Scientist: The target is cytochrome c oxidase subunit II from Betaproteobacteria: MRRIRGGIALLGLLAGLCGGFGPAQDAVKSADKGADKEKVIKIVAQRFKYTPNEIVLKTGPPVVLEITALDFMHGFKVPDLNLRVDLPPGKPTRLRLTPEKAGVYDFLCDNFCGSGHEEMNGRIIVRD

The starting nanobody, numbered sequentially along its chain, is: DVQLVESGGGLVNPGGSLRLSCAASGRTGSINAMGWFRQAPGKEREFVVAINSFGIIQDAVSLEGRFTISRDNAKNTVYLQINSLRPEDTAVYYCASTSGDNLGDVRKPSSWDYWGQGTLVTVSS

Backbone model:
Amino acid sequence: MRRIRGGIALLGLLAGLCGGFGPAQDAVKSADKGADKEKVIKIVAQRFKYTPNEIVLKTGPPVVLEITALDFMHGFKVPDLNLRVDLPPGKPTRLRLTPEKAGVYDFLCDNFCGSGHEEMNGRIIVRD
Amino acid sequence: DVQLVESGGGLVNPGGSLRLSCAASGRTGSINAMGWFRQAPGKEREFVVAINSFGIIQDAVSLEGRFTISRDNAKNTVYLQINSLRPEDTAVYYCASTSGDNLGDVRKPSSWDYWGQGTLVTVSS
Repeated sequence: MRRIRGGIALLGLLAGLCGGFGPAQDAVKSADKGADKEKVIKIVAQRFKYTPNEIVLKTGPPVVLEITALDFMHGFKVPDLNLRVDLPPGKPTRLRLTPEKAGVYDFLCDNFCGSGHEEMNGRIIVRD
Repeated sequence: DVQLVESGGGLVNPGGSLRLSCAASGRTGSINAMGWFRQAPGKEREFVVAINSFGIIQDAVSLEGRFTISRDNAKNTVYLQINSLRPEDTAVYYCASTSGDNLGDVRKPSSWDYWGQGTLVTVSS
């Protein structure tokens, strides 16, 4: 599974924006009502797991991953998406993605957190 | 050997909107991510939003989604749409790019290889 890409932001419309970074779906934000259209998936990180550790998405609609570390700093790395972020404790980290291609995208903690660290992983499953 | 040029800054009223542009030139094929930072008077440069080569967007939660990034790959340009502007959004806005895979450190200015000159946004009080 190689990539998750934007189905849908802008009216990009102009799908002709090569790479299909559908600007409309990525650009639709409003302090008022915009948030009630995007699916938000909350993930909790703590030694030595992500909860949930399996996230099922469909191609097309944008989704926000909101990740909170409960105990201390963790990492969230999705190699197939060239994505790596820190998860500082107490503050959510927000990632917006628009899945374009069905597949399985593994994620893992790359910040050493003790014995059991190698078991701290999960996957994003994107279905058509 | 990547050059970044911001444009679109100016004076706006509270509640208004503004769209900034950042055009990249030079060795643009090596760019892995582009993003926006801002620096208010007397404060440190702070992260606003970034987009990587796969279209994954990370934004600062404290900005409540008022700042939206988009990208035109054909023009090697990213845009920052700023909505519902508040006086505390007054700052110089900087575009940055990196060729590294350190998107996880996007909040640190040291993770970014190239910087633009900045464009000033002033929100009247």

Colleague: Every structure and binding effect here is computed, not measured.

Scientist: The binder's Val106, in CDR3, has no stable contact with the target. Is Val106Pro something I'd regret ordering?

Colleague: No, predicted binding improves, so this becomes the parent. Proline makes no lasting contact either, but the pose shifts. The binder's Ile56 and Asn102 now meet target Leu95 and Arg84, respectively, while its Asp59 loses a salt bridge to target Arg94. Proline restricts the backbone, so it may favor a useful loop shape.

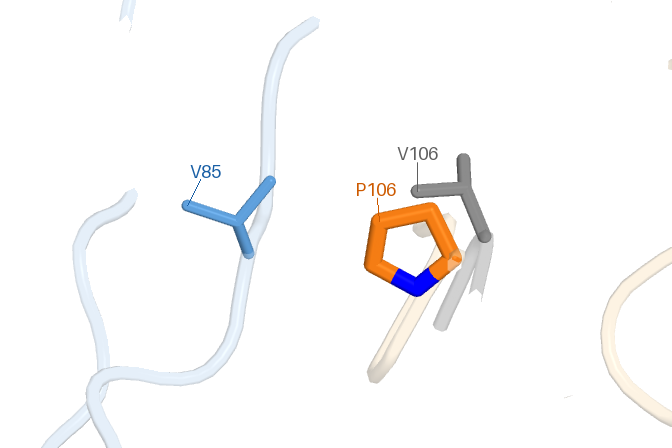
Val106Pro near target Val85, with the old side chain gray, the new one orange and target residues blue. Here and below, any dashes link polar atoms that lie close in one sampled model; the text goes by what most predictions agree on, which may be fewer bonds.

Scientist: In CDR2, Asn52 hydrogen-bonds to the backbone of target Leu81 and Asn82, and Ile56 rests against target Leu81, Leu83 and Leu95. Asn102 touches target Arg84. Does Asn52Tyr + Ile56Phe + Asn102His raise, lower or preserve binding?

Colleague: It lowers predicted binding, and the parent stays. The nanobody docks differently, with Phe56 against target Leu81, Leu97, Pro99, Tyr105 and Val126, while Tyr52 and His102 only graze the surface. Losing Asn52's hydrogen bonds may matter, but the changes can't be separated.

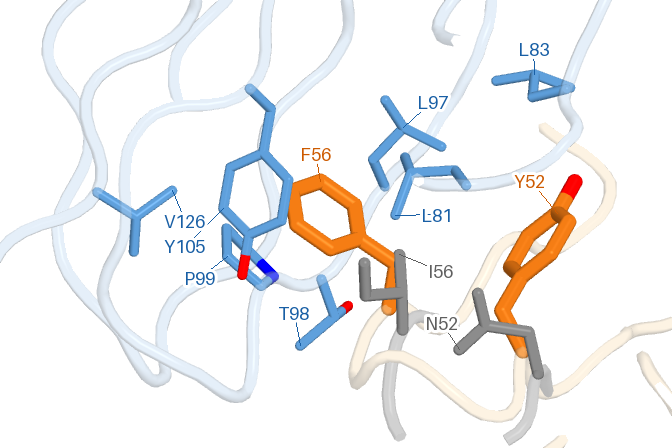
Ile56Phe and Asn52Tyr with target Leu81, Leu83, Leu97, Pro99, Tyr105 and Val126, the old binder laid onto the new pose.

Scientist: Our Pro106 has no steady partner. I'm worried Pro106Ile might wreck binding. Should I be?

Colleague: Yes, binding is predicted to worsen sharply. Ile106 reaches target Val85, but the pose shifts, and the binder's Asn32 and Asn52 lose their hydrogen bonds to the target's Asn82 backbone. Proline outperforms both valine and isoleucine, suggesting that loop shape matters more here than hydrophobic contact.

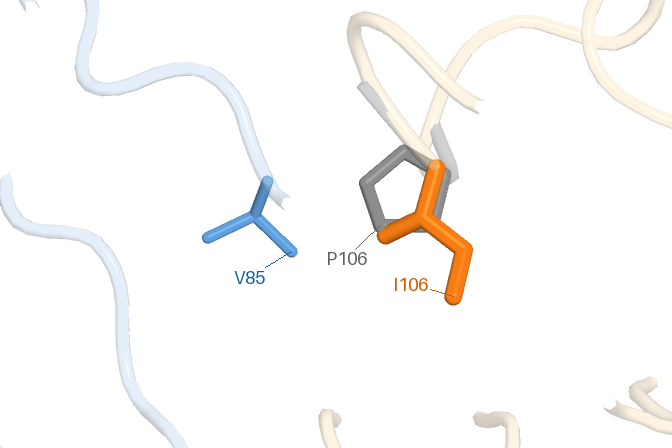
Pro106Ile with target Val85, the old binder laid onto the new pose.

Scientist: Asp101, in CDR3, lies against target Asn82. Should Asp101Leu be considered a downgrade from the parent?

Colleague: Yes, a large predicted downgrade. The mutant has no reliable docking arrangement, so there are no new contacts to read. Perhaps a greasy side chain is poorly suited to this polar spot.

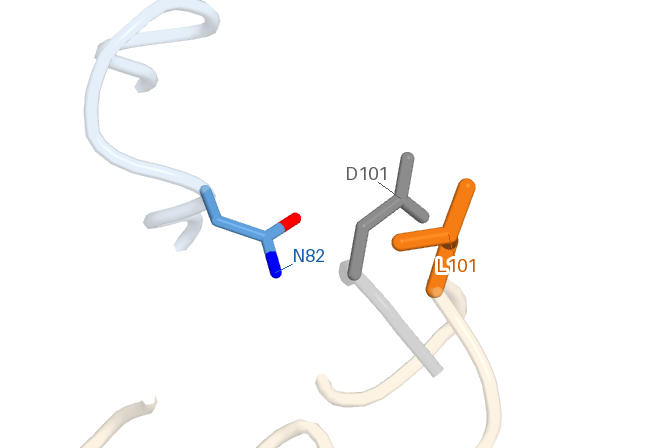
Asp101Leu with target Asn82, the mutant laid onto the parent's pose.

Scientist: Ile57 makes a backbone-to-backbone hydrogen bond with target Arg96, Gln58 touches target Leu95, and Arg107 sits near the like charge of target Lys91. How would you summarise Ile57Met + Gln58Glu + Arg107Trp?

Colleague: Greatly reduced predicted binding, again without a trustworthy pose. A charge beside the target's Leu95 could be costly, but no single change can be blamed.

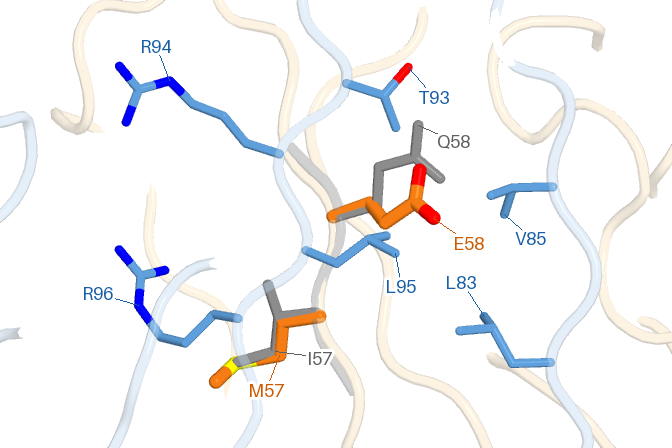
Gln58Glu and Ile57Met with target Leu83, Val85 and Thr93 to Arg96, the mutant laid onto the parent's pose.

Scientist: Phe54, in CDR2, leans on target Leu81 and Asn82. Would I regret ordering Phe54His?

Colleague: No, it improves modelled binding and is carried forward. His54 keeps both contacts and adds hydrogen bonds to the backbone of target Asp80 and Leu81. A flat ring with polar nitrogens probably suits this loop's exposed backbone better than a purely hydrocarbon one.

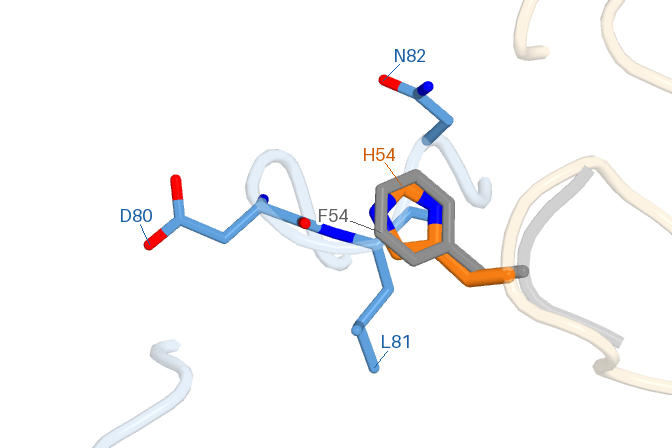
Phe54His with target Asp80, Leu81 and Asn82.

Scientist: Asn52 bonds to the backbone of target Leu81 and Asn82, Ser53 hydrogen-bonds to that same Asn82, and our Asp105 brushes target Asp86. Indicate whether Asn52Arg + Ser53Ile + Asp105Asn raises, lowers or preserves binding.

Colleague: It lowers predicted binding substantially. In a shifted pose, Arg52 lies against target Leu83, Ile53 has no stable partner, and Asn105 still just brushes target Asp86. The binder's Asn32 and His54 also lose hydrogen bonds. Dismantling the polar network around the target's Asn82 is a plausible cause, though no change is isolated.

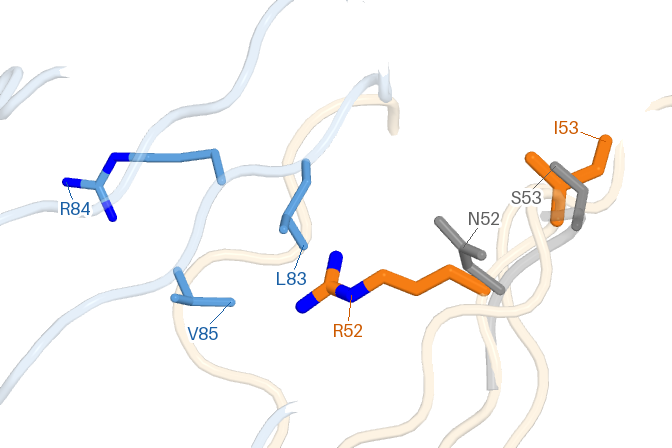
Asn52Arg and Ser53Ile with target Leu83, Arg84 and Val85, the old binder laid onto the new pose.

Scientist: Asn102 rests against target Arg84. Should I worry about Asn102Asp?

Colleague: No, it seems to leave predicted binding about the same, so the parent keeps Asn102. Aspartate adds a salt bridge to that arginine, but the pose shifts and the binder's Leu103 loses touch with target Val85. The gain and loss may cancel.

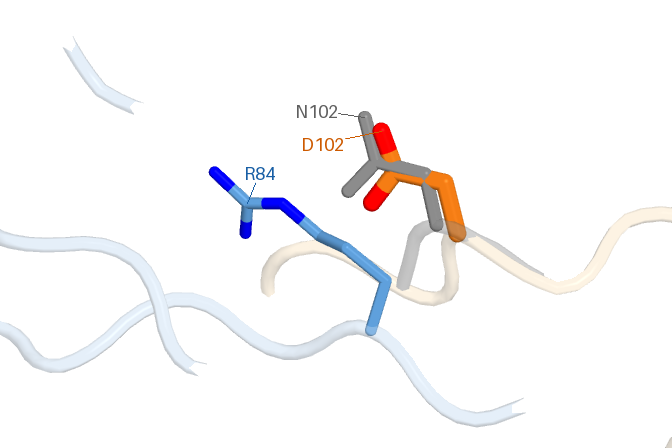
Asn102Asp with target Arg84.

Scientist: Ile56 sits against target Leu81, Leu83 and Leu95. Is Ile56Leu a downgrade?

Colleague: Yes, a steep one in the prediction. Leu56 touches all three and adds target Leu97, yet the pose shifts and our His54 loses its bond to the target's Asp80 backbone. The contacts don't explain so large a drop. Leucine branches farther from the backbone than isoleucine, which may fit less well.

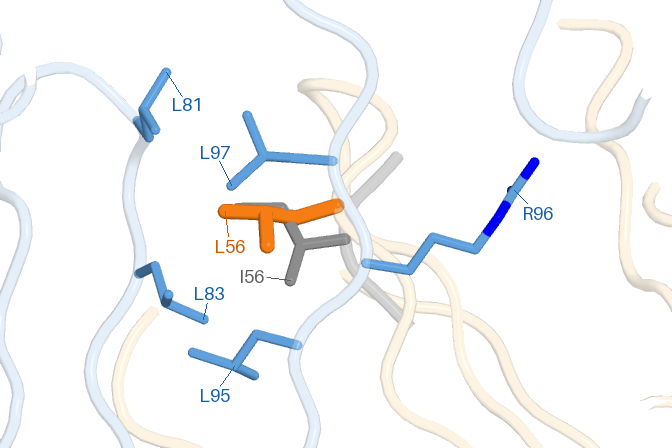
Ile56Leu with target Leu81, Leu83, Leu95, Arg96 and Leu97.

Scientist: Gln58, in CDR2, contacts target Leu95. Summarise what Gln58Ile does to binding.

Colleague: Predicted binding is enhanced, giving a new parent. Ile58 meets the same leucine, probably a better match for it than a polar amide. As the pose shifts, our Ile56 reaches target Leu97, our Asp59 and framework Val61 engage target Arg94, and our Arg107 leaves target Lys91. His54 gives up its bond to target Asp80, so that bond appears dispensable.

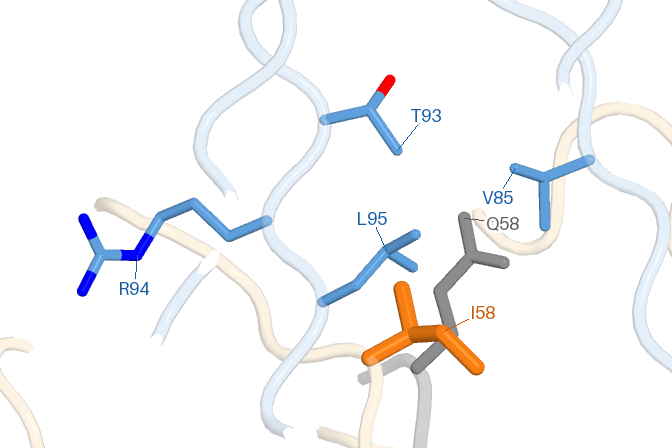
Gln58Ile with target Val85, Thr93, Arg94 and Leu95.

Scientist: Ile57 pairs with target Arg96 through the backbone. Is Ile57Lys an order I'd regret?

Colleague: Probably; predicted binding gets much worse. The binder adopts another pose, where Lys57 bonds to the backbone of target Thr98 and forms a salt bridge with target Glu100. A positive charge beside the target's Arg96 may disfavor the original pairing, and the new bridge doesn't compensate.

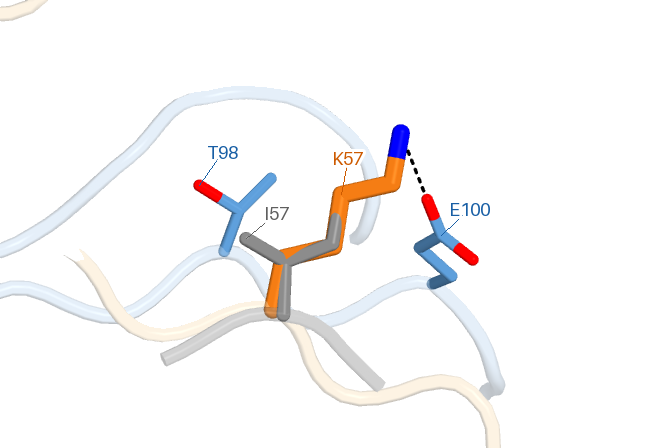
Ile57Lys with target Thr98 and Glu100, the old binder laid onto the new pose.

Scientist: In CDR3, Asp101 touches target Asn82 and pairs backbones with target Arg84, which Asn102 also contacts. Arg107 bonds to the backbone of target Pro92. Does Asp101His + Asn102Arg + Arg107Phe raise, lower or preserve binding?

Colleague: It lowers it greatly, by prediction. Phe107 lies along target Lys91, but His101 and Arg102 find no lasting partners, and our Leu103 loses its backbone bond to target Arg84. Removing an acid and placing arginine near arginine may loosen this stretch, though the individual effects are unknown.

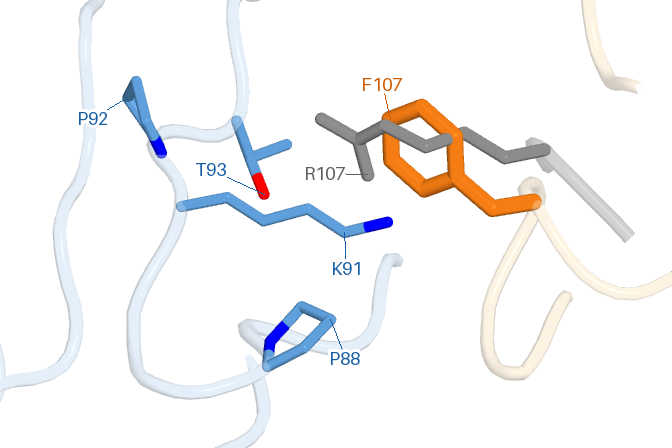
Arg107Phe with target Pro88, Lys91, Pro92 and Thr93.

Scientist: Asp59 forms salt bridges with target Arg94 and Arg96, Ser99 in CDR3 has no stable contact, and Arg107 bonds to the target's Pro92 backbone. Should I worry that Asp59Glu + Ser99Asp + Arg107Glu might wreck binding?

Colleague: No, they are predicted to enhance it, and all three enter the parent. Glu59 keeps both bridges, lies against target Arg96 and adds a backbone bond to target Arg94. Glu107 bridges to target Lys91, while Asp99 has no steady partner. Our Asp101 gains a bridge to target Lys77, although His54, Asn102 and Leu103 each lose an interaction. More negative charge likely suits this basic surface, but the credit belongs to the set.

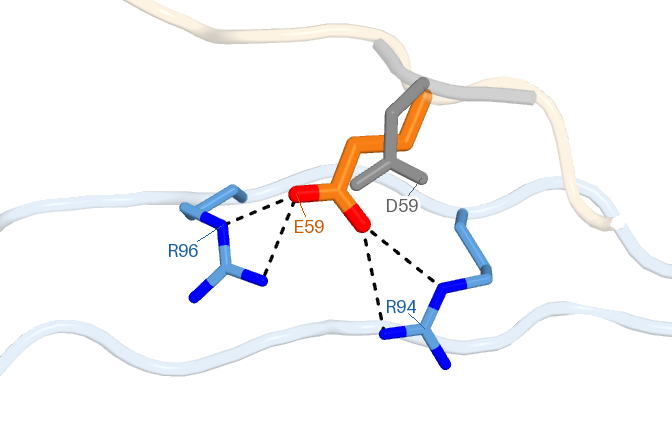
Asp59Glu with target Arg94 and Arg96.

Scientist: Ile56 now contacts target Leu83 and Leu97. Would Ile56Val count as a downgrade?

Colleague: No, essentially a lateral move in predicted binding, so Ile56 stays. Valine keeps both contacts and adds target Leu81, while our Asp105 loses touch with target Pro88. Valine shares isoleucine's branching at the beta carbon, which may explain why it is tolerated and leucine isn't.

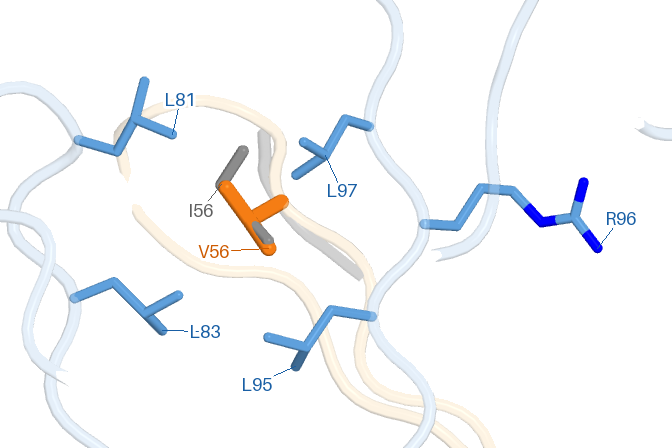
Ile56Val with target Leu81, Leu83, Leu95, Arg96 and Leu97.

Scientist: Our Asp105 has a backbone hydrogen bond to target Asp86, touches target Pro88 and forms a salt bridge with target Lys91. What is the binding consequence of Asp105Lys?

Colleague: Sharply reduced predicted binding. Lys105 only skims target Asp86, and the shifted pose costs our Glu59 its bonds to target Arg94. The charge reversal probably turns attraction to the target's Lys91 into repulsion.

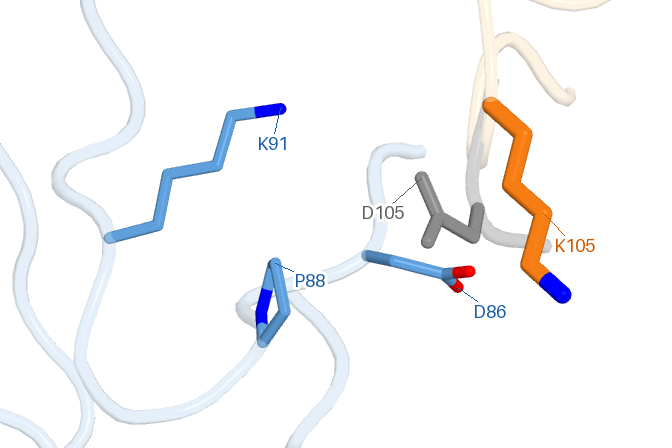
Asp105Lys with target Asp86, Pro88 and Lys91.

Scientist: Ile56 meets target Leu83 and Leu97, Gly104 pairs backbones with target Asp86, and Asp105 engages target Asp86, Pro88 and Lys91. Would I regret Ile56Leu + Gly104Met + Asp105Gly?

Colleague: Probably; modelled binding is far weaker. Leu56 keeps its partners, but Met104 and Gly105 hardly reach the target. The pose shifts, and our Asn32, Asn52 and Ser53 lose hydrogen bonds to target Asn82. Ile56Leu was already unfavorable alone, so the cost of the CDR3 changes is uncertain.

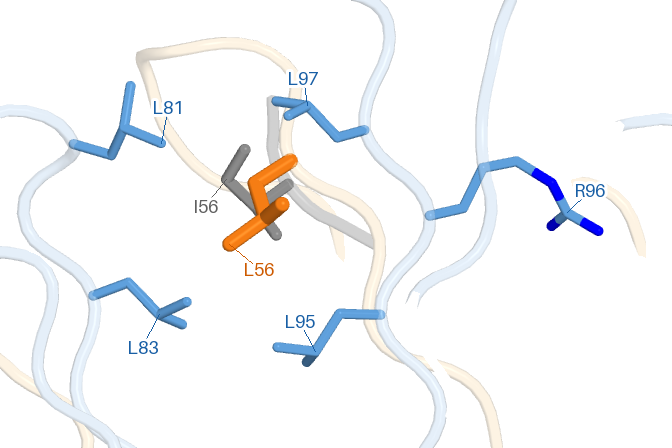
Ile56Leu with target Leu81, Leu83, Leu95, Arg96 and Leu97.

Scientist: Ile58 rests against target Leu95. Indicate whether Ile58Ser raises, lowers or preserves binding.

Colleague: It lowers predicted binding. Ser58 only grazes target Arg94 and Leu95, and our Glu59, Val61 and Asp105 each lose a packing contact. Isoleucine outperforms both serine and glutamine here, suggesting a need for hydrophobic bulk.

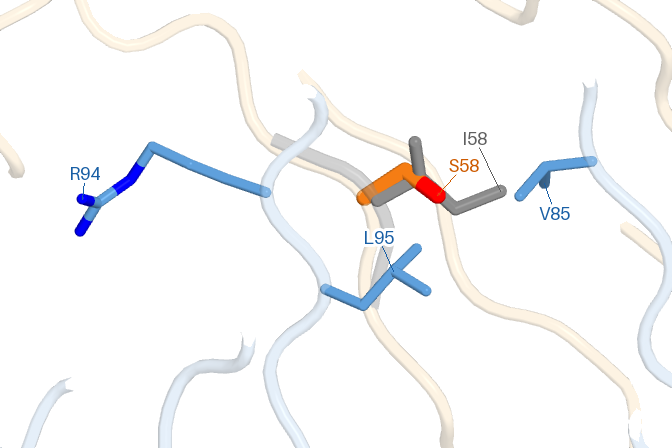
Ile58Ser with target Val85, Arg94 and Leu95.

Scientist: Which design is best overall?

Colleague: The standing parent, Val106Pro + Phe54His + Gln58Ile + Asp59Glu + Ser99Asp + Arg107Glu. It has a confidently modelled interface and is predicted to bind far better than the start.

Its sequence is: DVQLVESGGGLVNPGGSLRLSCAASGRTGSINAMGWFRQAPGKEREFVVAINSHGIIIEAVSLEGRFTISRDNAKNTVYLQINSLRPEDTAVYYCASTDGDNLGDPEKPSSWDYWGQGTLVTVSS

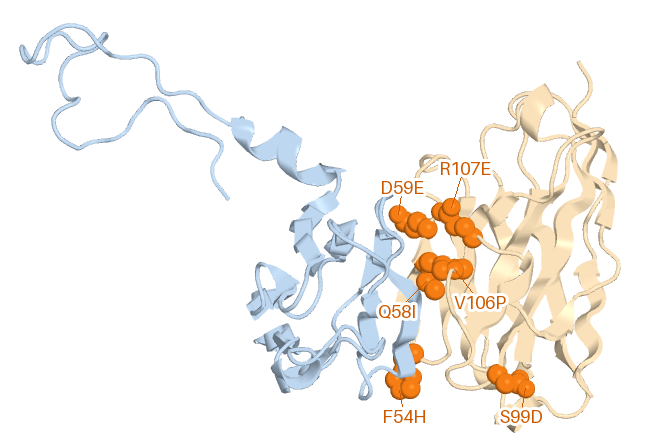
The whole final complex, target pale blue and binder pale orange, with side chains that differ from the start as orange spheres.

Scientist: So what does this target want from a binder?

Colleague: The predictions favor three kinds of contact. At the target's Leu81 and Asn82, they favor polar partners: the binder's Asn32, Asn52 and Ser53 for hydrogen bonds, with histidine rather than phenylalanine at 54.

On the target's Leu83, Leu95 and Leu97, they favor branched hydrophobic side chains: isoleucine or valine at binder position 56 and isoleucine at 58. Between them, Ile57 pairs with the target's Arg96 backbone.

Around that patch, they favor acids: binder Glu59 facing target Arg94 and Arg96, Asp101 facing target Lys77, and Asp105 and Glu107 facing target Lys91. The two glutamates are supported only as part of a combined change. In CDR3, Gly104 bonds to the target's Asp86 backbone, and Pro106 probably shapes the loop.

In the binder, the predictions argue against lysine at 57 or 105, leucine at 56 or 101, serine at 58 and isoleucine at 106. They also give little reward for an added contact or salt bridge when it displaces the interactions already there.